Substitutions in a minibinder against an IrrE N-terminal-like domain

A site that mixes exposed strand backbone, nonpolar side chains and charged groups poses a chemical problem: a binder must pay for the water it displaces from each. The target here, an IrrE N-terminal-like domain-containing protein from Alicyclobacillaceae, presents such a site. All structures and changes in binding below are computed, not measured.

The target sequence is: MSVHMPEEIHGAVQQLVDTFETNDPFRLSRLLHLHLLPGRTPAGIWGILMRYDNESFFGYDISISADKQRIYIAHEIGHLVLHGDHAPLFLELDEPRPSALEAEAQAFATDLLQEPERSLLQLNENWVLGHLGP

The starting minibinder, of 92 residues, is: MKKKKIKVHFELFDDPPDSLGDKQLVVLLVFVILDFLEEKMGMSREEVQEKKEKVLKKAGLSESDVPPEKFKDLYKQIKDWIENIFDEILKV

Structure prediction before any mutation:
């Protein structure tokens, strides 16, 4: 649905950081109404994003490193900011998950955290079920 | 509970699931969520079955690769976790 130019992604990050005076994904999640549900996940699962009644909930494994937790949450904030309620975040049982939207969320997270682009693709495997369309 | 569109996104691994065990885990996770949506959220049995077949195909597996009796304990662990998440969601 949405495709963004790289400068638009950078602009969104800058506007977010300027507005809220933080790049901390945990603080930003509260300000953006992304509900974080820390807990223990089954082995091999690091997190699950679910949406219900226009609210977003991210369940994640507190046993993974703090850096990975920050990266995962920043990635999900990217979806929320860039792709809104129509982001293919999902076992949205009607829509496949476009790889372009994952790349945008990755670029958002890299920019927000001021990290060199690195193994974010490995952290956000395209094995997420976005291709379970009709 | 009213029928509502539920959107679920998984962040499962650092790398693409490449081992048989990782692929089985992904399939089981999807099965648990689909069963939950059928049982609690009104998704039709037909739609559940269609999506289960799709995830098996995407994983390169067949039903015989995830026999229910072998994965009963793991299925229950995932089900308990998913139910806890939905309990939190419904408080909001």
């Amino acid at each position: 649905m949405s495709v963004h130019m790289p400068e638009e992604i950078h602009g969104a990050v800058q506007q977010l950081v300027d507005t809220f005076e933080t790049n901390d994904p945990f603080r930003l999640s509260r300000l953006l109404h992304l509900h974080l549900l820390p807990g223990r996940t089954p082995a091999g699962i690091w997190g699950i994003l679910m949406r219900y009644d226009n609210e977003s909930f991210f369940g994640y494994d507190i046993s993974i490193s703090a850096d990975k937790q920050r990266i995962y949450i920043a990635h999900e904030i990217g979806h929320l900011v860039l792709h809104g309620d129509h982001a293919p975040l999902f076992l949205e049982l009607d829509e496949p998950r476009p790889s372009a939207l994952e790349a945008e969320a990755q670029a958002f997270a890299t920019d927000l955290l001021q990290e060199p682009e690195r193994s974010l693709l490995q952290l956000n495997e395209n094995w997420v079920l976005g291709h379970l369309g009709p | 509970m009213k029928k509502k569109k539920i959107k679920v996104h998984f962040e499962l691994f650092d790398d693409p699931p490449d081992s048989l065990g990782d692929k089985q885990l992904v399939v089981l996770l999807v099965f648990v969520i689909l069963d939950f949506l059928e049982e609690k959220m009104g998704m039709s049995r037909e739609e559940v079955q269609e999506k289960k077949e799709k995830v098996l195909k995407k994983a390169g597996l067949s039903e015989s690769d995830v026999p229910p009796e072998k994965f009963k304990d793991l299925y229950k662990q995932i089900k308990d976790w998913i139910e806890n998440i939905f309990d939190e969601i419904l408080k909001v």

The binder has one strand and three helices. Its strand pairs with target residues W46 to R51, while its third helix covers target P42, M50 and F57. Each step modifies the baseline, meaning the best design so far.

Step 1 combines K54A in the second helix with I85P in the third. K54 has no lasting target contact, while I85 rests on target M50. Predicted binding strength seems lower than for the baseline, and both are dropped. The variant cannot be placed reliably. Proline lacks the backbone hydrogen a helix needs, making it the likelier culprit, though it is not tested alone.

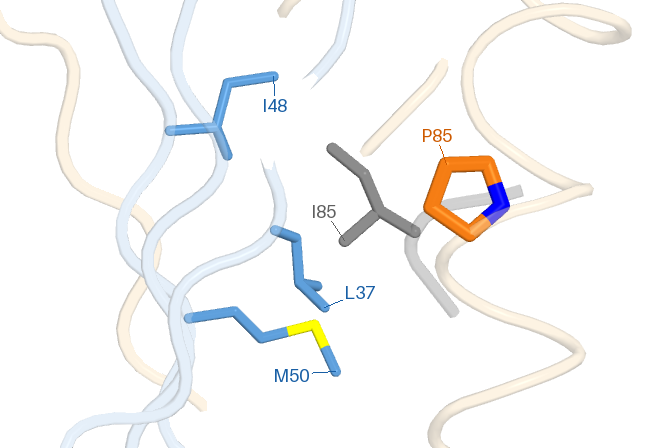
I85P is shown with the old side chain gray, the new one orange, and target L37, I48 and M50 blue. Dashes in these pictures mark polar contacts in a single prediction; some don't hold up in repeat predictions, and the text doesn't count them.

Step 2 makes D14P in the loop after the strand and D22Q in the first helix. D14 grazes target W46, and D22 has no regular partner. The binder is predicted to hold on more tightly, so both substitutions enter the baseline. P14 meets target W127, binder F13 gains target Y72, and Q22 stays free. Proline may steady the loop, but the credit belongs to the pair.

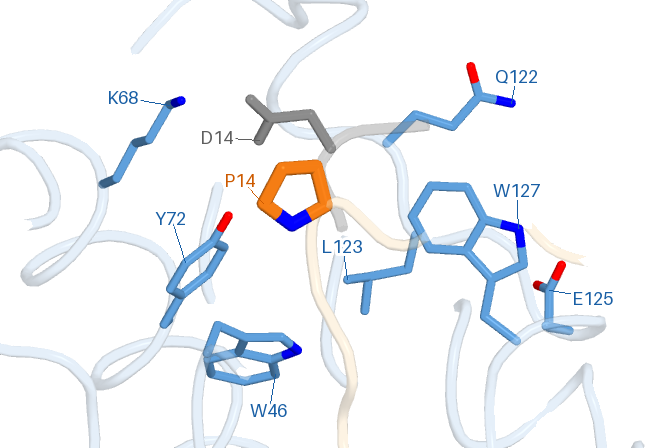
D14P is shown with target W46, Y72 and W127.

Step 3 makes K3F near the amino terminus and I6N in the strand. Of the two, only I6 touches the target, at Y52. The computed affinity roughly equals that of the baseline, which stays. F3 takes over target Y52, but the binder shifts and loses backbone hydrogen bonds to target L49 and R51. Gains and losses may cancel.

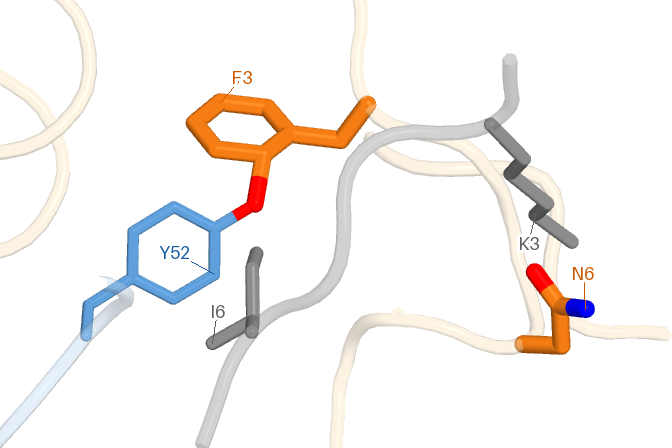
I6N and K3F are shown with target Y52, the old binder overlaid on the new pose.

Step 4 tries I89M in the third helix, where isoleucine lies against target M50, Y52 and F57. Predicted binding is left essentially unchanged, and I89 stays. Methionine reaches the same residues, suggesting that either nonpolar shape serves.

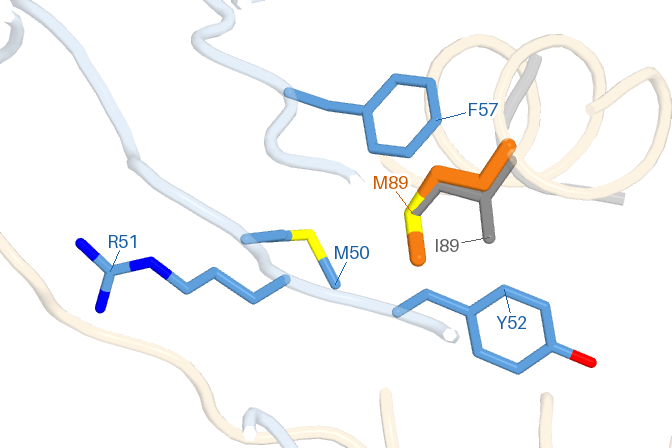
I89M is shown with target M50, Y52 and F57.

Step 5 combines K7M, E11Q and I85A. In the strand, K7 pairs with the backbone of target R51. E11 pairs with target G47, touches W46 and forms a salt bridge with R97, close to the target's acidic E76 and E102. I85 now rests on target L37. The set likely makes a looser binder and is dropped. Backbone pairing persists and A85 touches target M50, but binder V8 loses target I48 and binder W81 loses target I45. Poorer packing may outweigh any relief of charge repulsion.

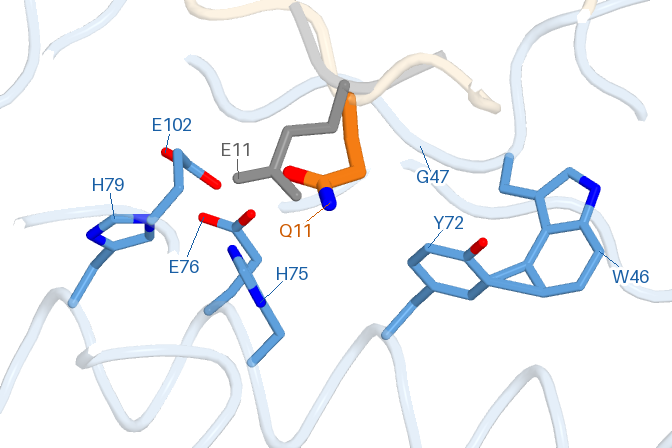
E11Q is shown with target W46, G47, E76 and E102.

Step 6 makes M43I, at a loop residue touching target F90. Modelled binding strength seems level with the baseline, which is retained. Isoleucine gives up that contact while binder K58 reaches target D94, so the methionine's contact appears dispensable.

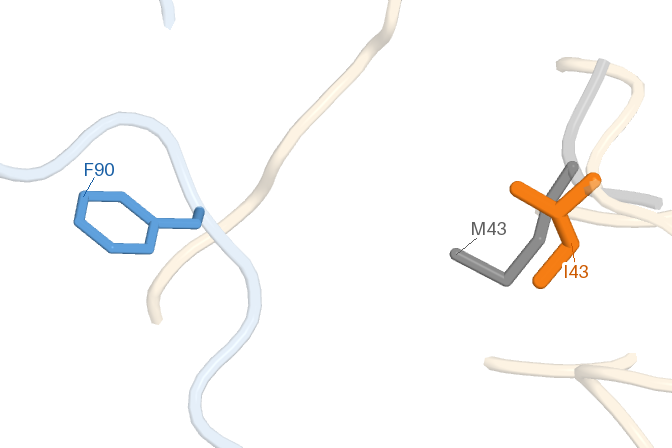
M43I is shown with target F90.

Step 7 combines K3N, F10L and D15N. Strand residue F10 sits on target I48, while the two loop residues lack steady partners. The binder is expected to hold on about as tightly, and nothing is kept. L10 retains target I48, and N15 brushes target E102. The binder shifts, trading backbone bonds to target L49 and R51 for pairing with W46, perhaps an even exchange.

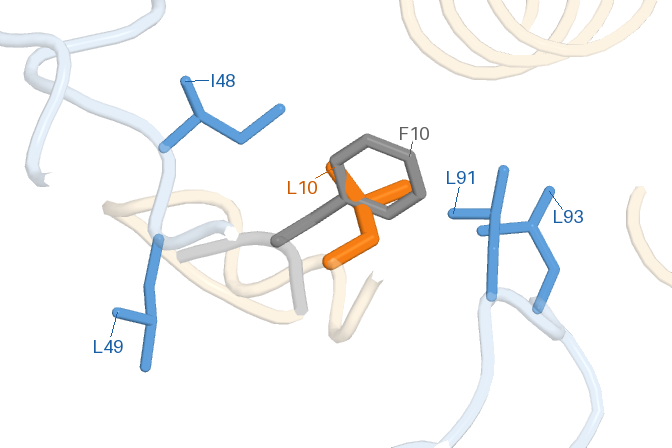
F10L is shown with target I48, L49 and L91, the old binder overlaid on the new pose.

Step 8 makes V8H, E11N and I89K. V8 nestles among target I48, M50 and L91, E11 bridges to target R97, and I89 covers target M50, Y52 and F57. The predicted affinity trails the baseline's by a wide margin, and the set is discarded. No reliable arrangement emerges. Placing polar groups on both nonpolar patches is a plausible cause.

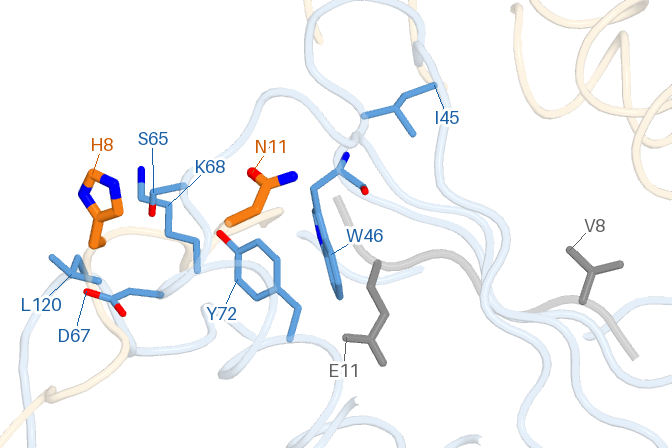
E11N and V8H are shown with target I45, W46 and Y72, the variant overlaid on the earlier pose.

Step 9 pairs I6Y with W81V. I6 touches target Y52, and W81, in the third helix, spans target T41, P42, I45 and I48. Modelled binding is weakened, so neither is kept. The new contacts are uncertain, but valine probably cannot fill the space that tryptophan leaves.

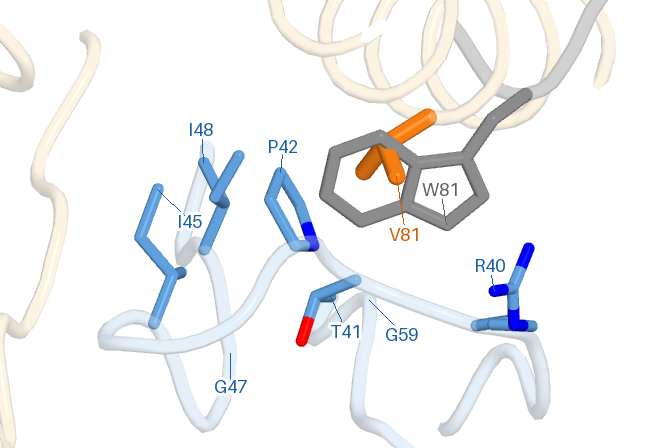
W81V is shown with target T41, P42, I45 and I48.

Step 10 tries M41W in the first helix, where methionine just reaches target Y52. The binder is likely neither tighter nor looser, and M41 stays. Tryptophan lies more fully against that tyrosine, showing that added contact need not improve a prediction.

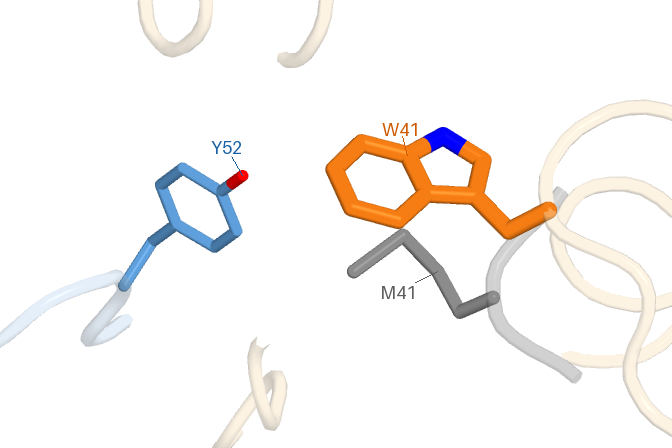
M41W is shown with target Y52.

Step 11 combines E11D, K51Y and E88D. E11 lies near target R97, E76 and E102, second-helix K51 has no steady partner in this baseline, and third-helix E88 leans on target L37. Computed binding strength seems lower, and the baseline stands. The variant has no dependable placement. Both aspartates keep their charge with less reach, which may cost contacts without easing repulsion.

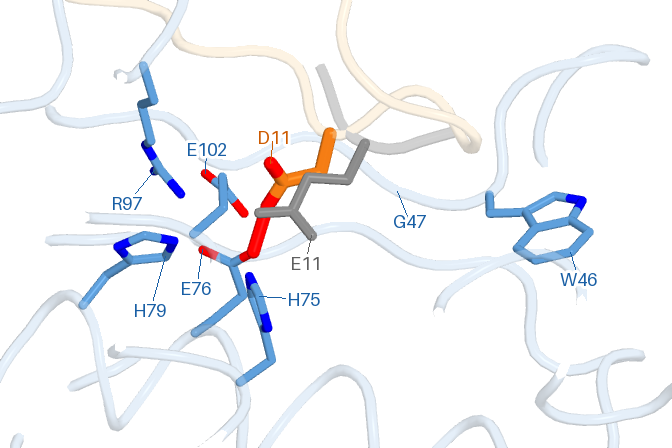
E11D is shown with target E76, R97 and E102.

Step 12 makes F13E, in the loop where phenylalanine touches target W46 and Y72. The binder is predicted to hold on about as tightly, so F13 stays. E13 loses target Y72 but keeps W46 and bonds to the backbone of target G44, which may compensate for the missing ring.

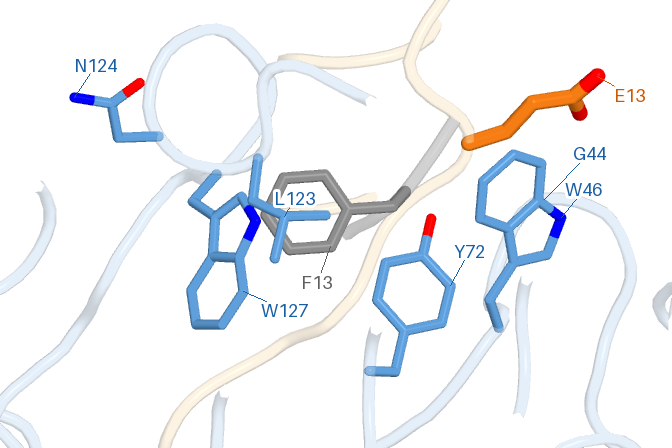
F13E is shown with target G44, W46 and Y72.

Step 13 makes L29M, K58R and F86Q, one in each helix. L29 touches target I45, K58 has no consistent contact, and F86 rests on target M50. The expected affinity trails the baseline's, and all are dropped. The complex is too uncertain to read, though a polar glutamine may suit target M50 poorly.

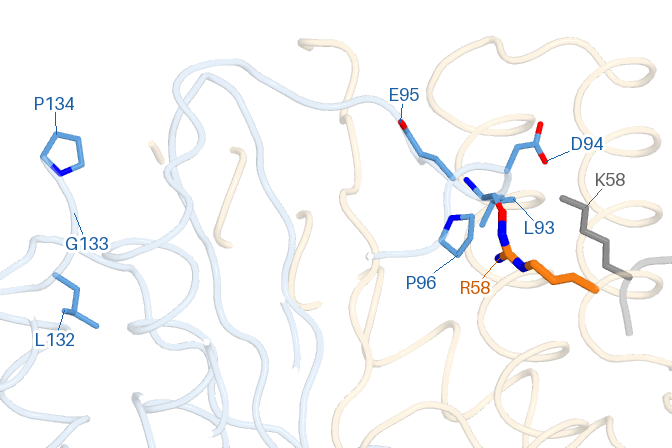
K58R is shown with target L93, D94 and L132.

Step 14 tries E11L alone, replacing the glutamate that bridges to target R97 beside target E76 and E102. Predicted binding is greatly improved, and this becomes the baseline. L11 pairs with the backbone of target W46 and G47 and settles against target Y72 and H75. The binder shifts, and its H9 leaves target R97 to hydrogen-bond with target E76 and E102. Leucine probably both removes repulsion and adds nonpolar packing. The earlier glutamine and asparagine variants hint that neutrality alone is insufficient, although they carry other substitutions.

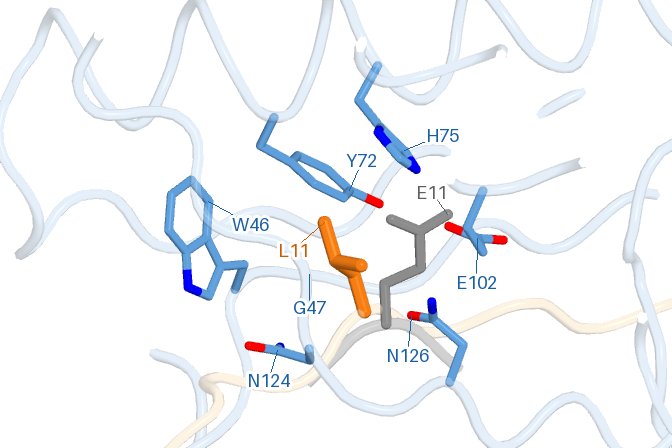
E11L is shown with target W46, Y72, H75 and E102.

Step 15 pairs I33S with K58F. First-helix I33 touches target M50 and L132, and K58 now lies on target L93. The pair likely makes a far looser binder and is discarded. S33 only skims target L91, F58 meets target F90 and L93, and the shifted binder loses contacts at target P42, G44 and I48. Losing isoleucine's nonpolar bulk may be responsible, but it is not isolated.

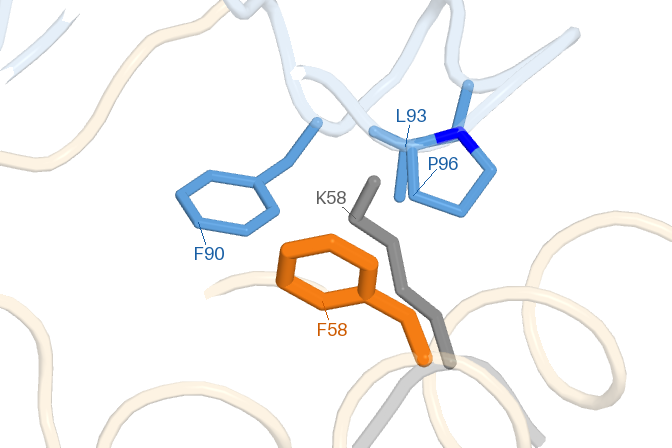
K58F is shown with target F90, L93 and P96, the old binder overlaid on the new pose.

Step 16 combines I6E, F10L and L34H. I6 touches target Y52, F10 reaches target I48, W127 and L129, and first-helix L34 grazes target L132. The binder is modelled as holding on more loosely, so the baseline stays. In a shifted complex, E6 keeps target Y52, L10 keeps only target I48, and H34 brushes target L93. Since F10L appears tolerated in step 7, the polar replacements are the likelier cause.

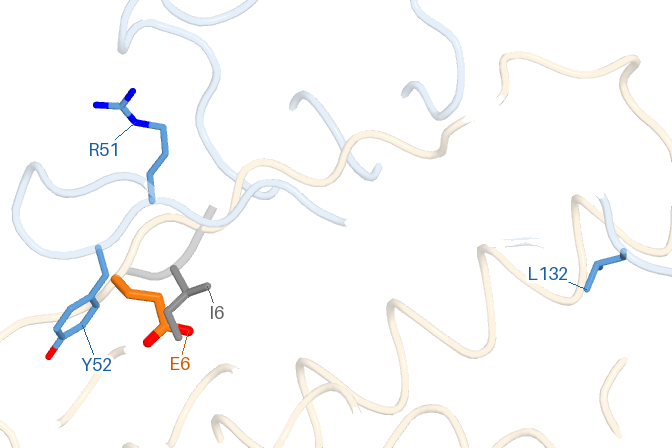
I6E is shown with target R51, Y52 and L132.

Step 17 combines F10L, F13D and Y75W. F10 contacts target I48, W127 and L129, F13 lies on target G44 and W46, and third-helix Y75 has no steady target contact. The predicted affinity exceeds the baseline's, and all three are kept. L10 fits against target I45 and I48, D13 preserves the contacts of F13, and W75 stays off the target. Binder P14 gains target W46, and binder K58 bonds to the backbone of target L93. These adjustments may explain the gain, but the contacts single out no substitution.

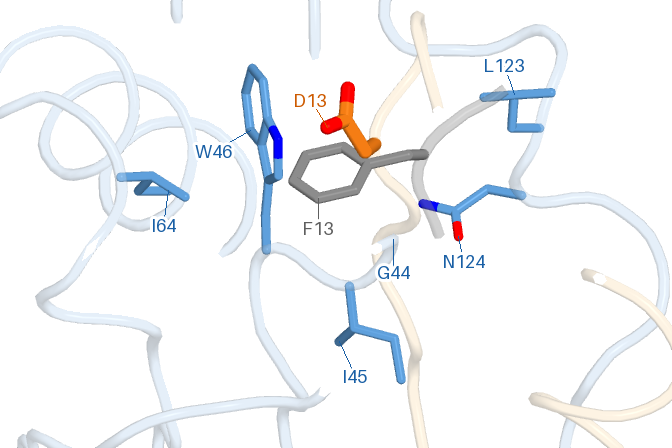
F13D is shown with target G44, I45 and W46.

The best design overall carries F10L, E11L, F13D, D14P, D22Q and Y75W. Its interface is modelled with confidence, and it is predicted to bind far more tightly than the start.

Its sequence is: MKKKKIKVHLLLDPDPPDSLGQKQLVVLLVFVILDFLEEKMGMSREEVQEKKEKVLKKAGLSESDVPPEKFKDLWKQIKDWIENIFDEILKV

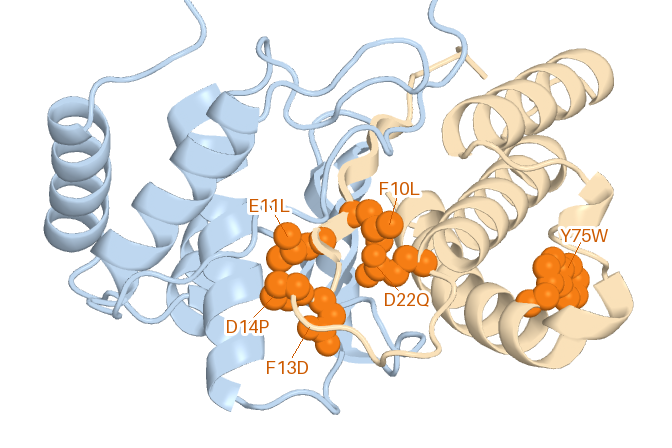
The whole final complex is shown with the target pale blue, the binder pale orange, and side chains that differ from the start as orange spheres.

For this target, the predictions favor a binder whose residues 7, 9, 11 and 13 pair with the target backbone from R51 to G44. The clearest preference is leucine at binder position 11, against target Y72 and H75, with binder H9 offering hydrogen bonds to target E76, H79 and E102. Nonpolar binder residues at 8, 10, 29, 33, 85, 86 and 89 cover the patch around target I48 and M50, and the large ring of binder W81 spans target P42 and I45. Binder position 13 tolerates an acid, and proline suits the loop at 14.

The predictions argue against an acid at binder position 11. Less directly, because these changes come in combinations, they also disfavor polar side chains at 8, 33, 86 and 89, a small residue at 81, and proline within the third helix.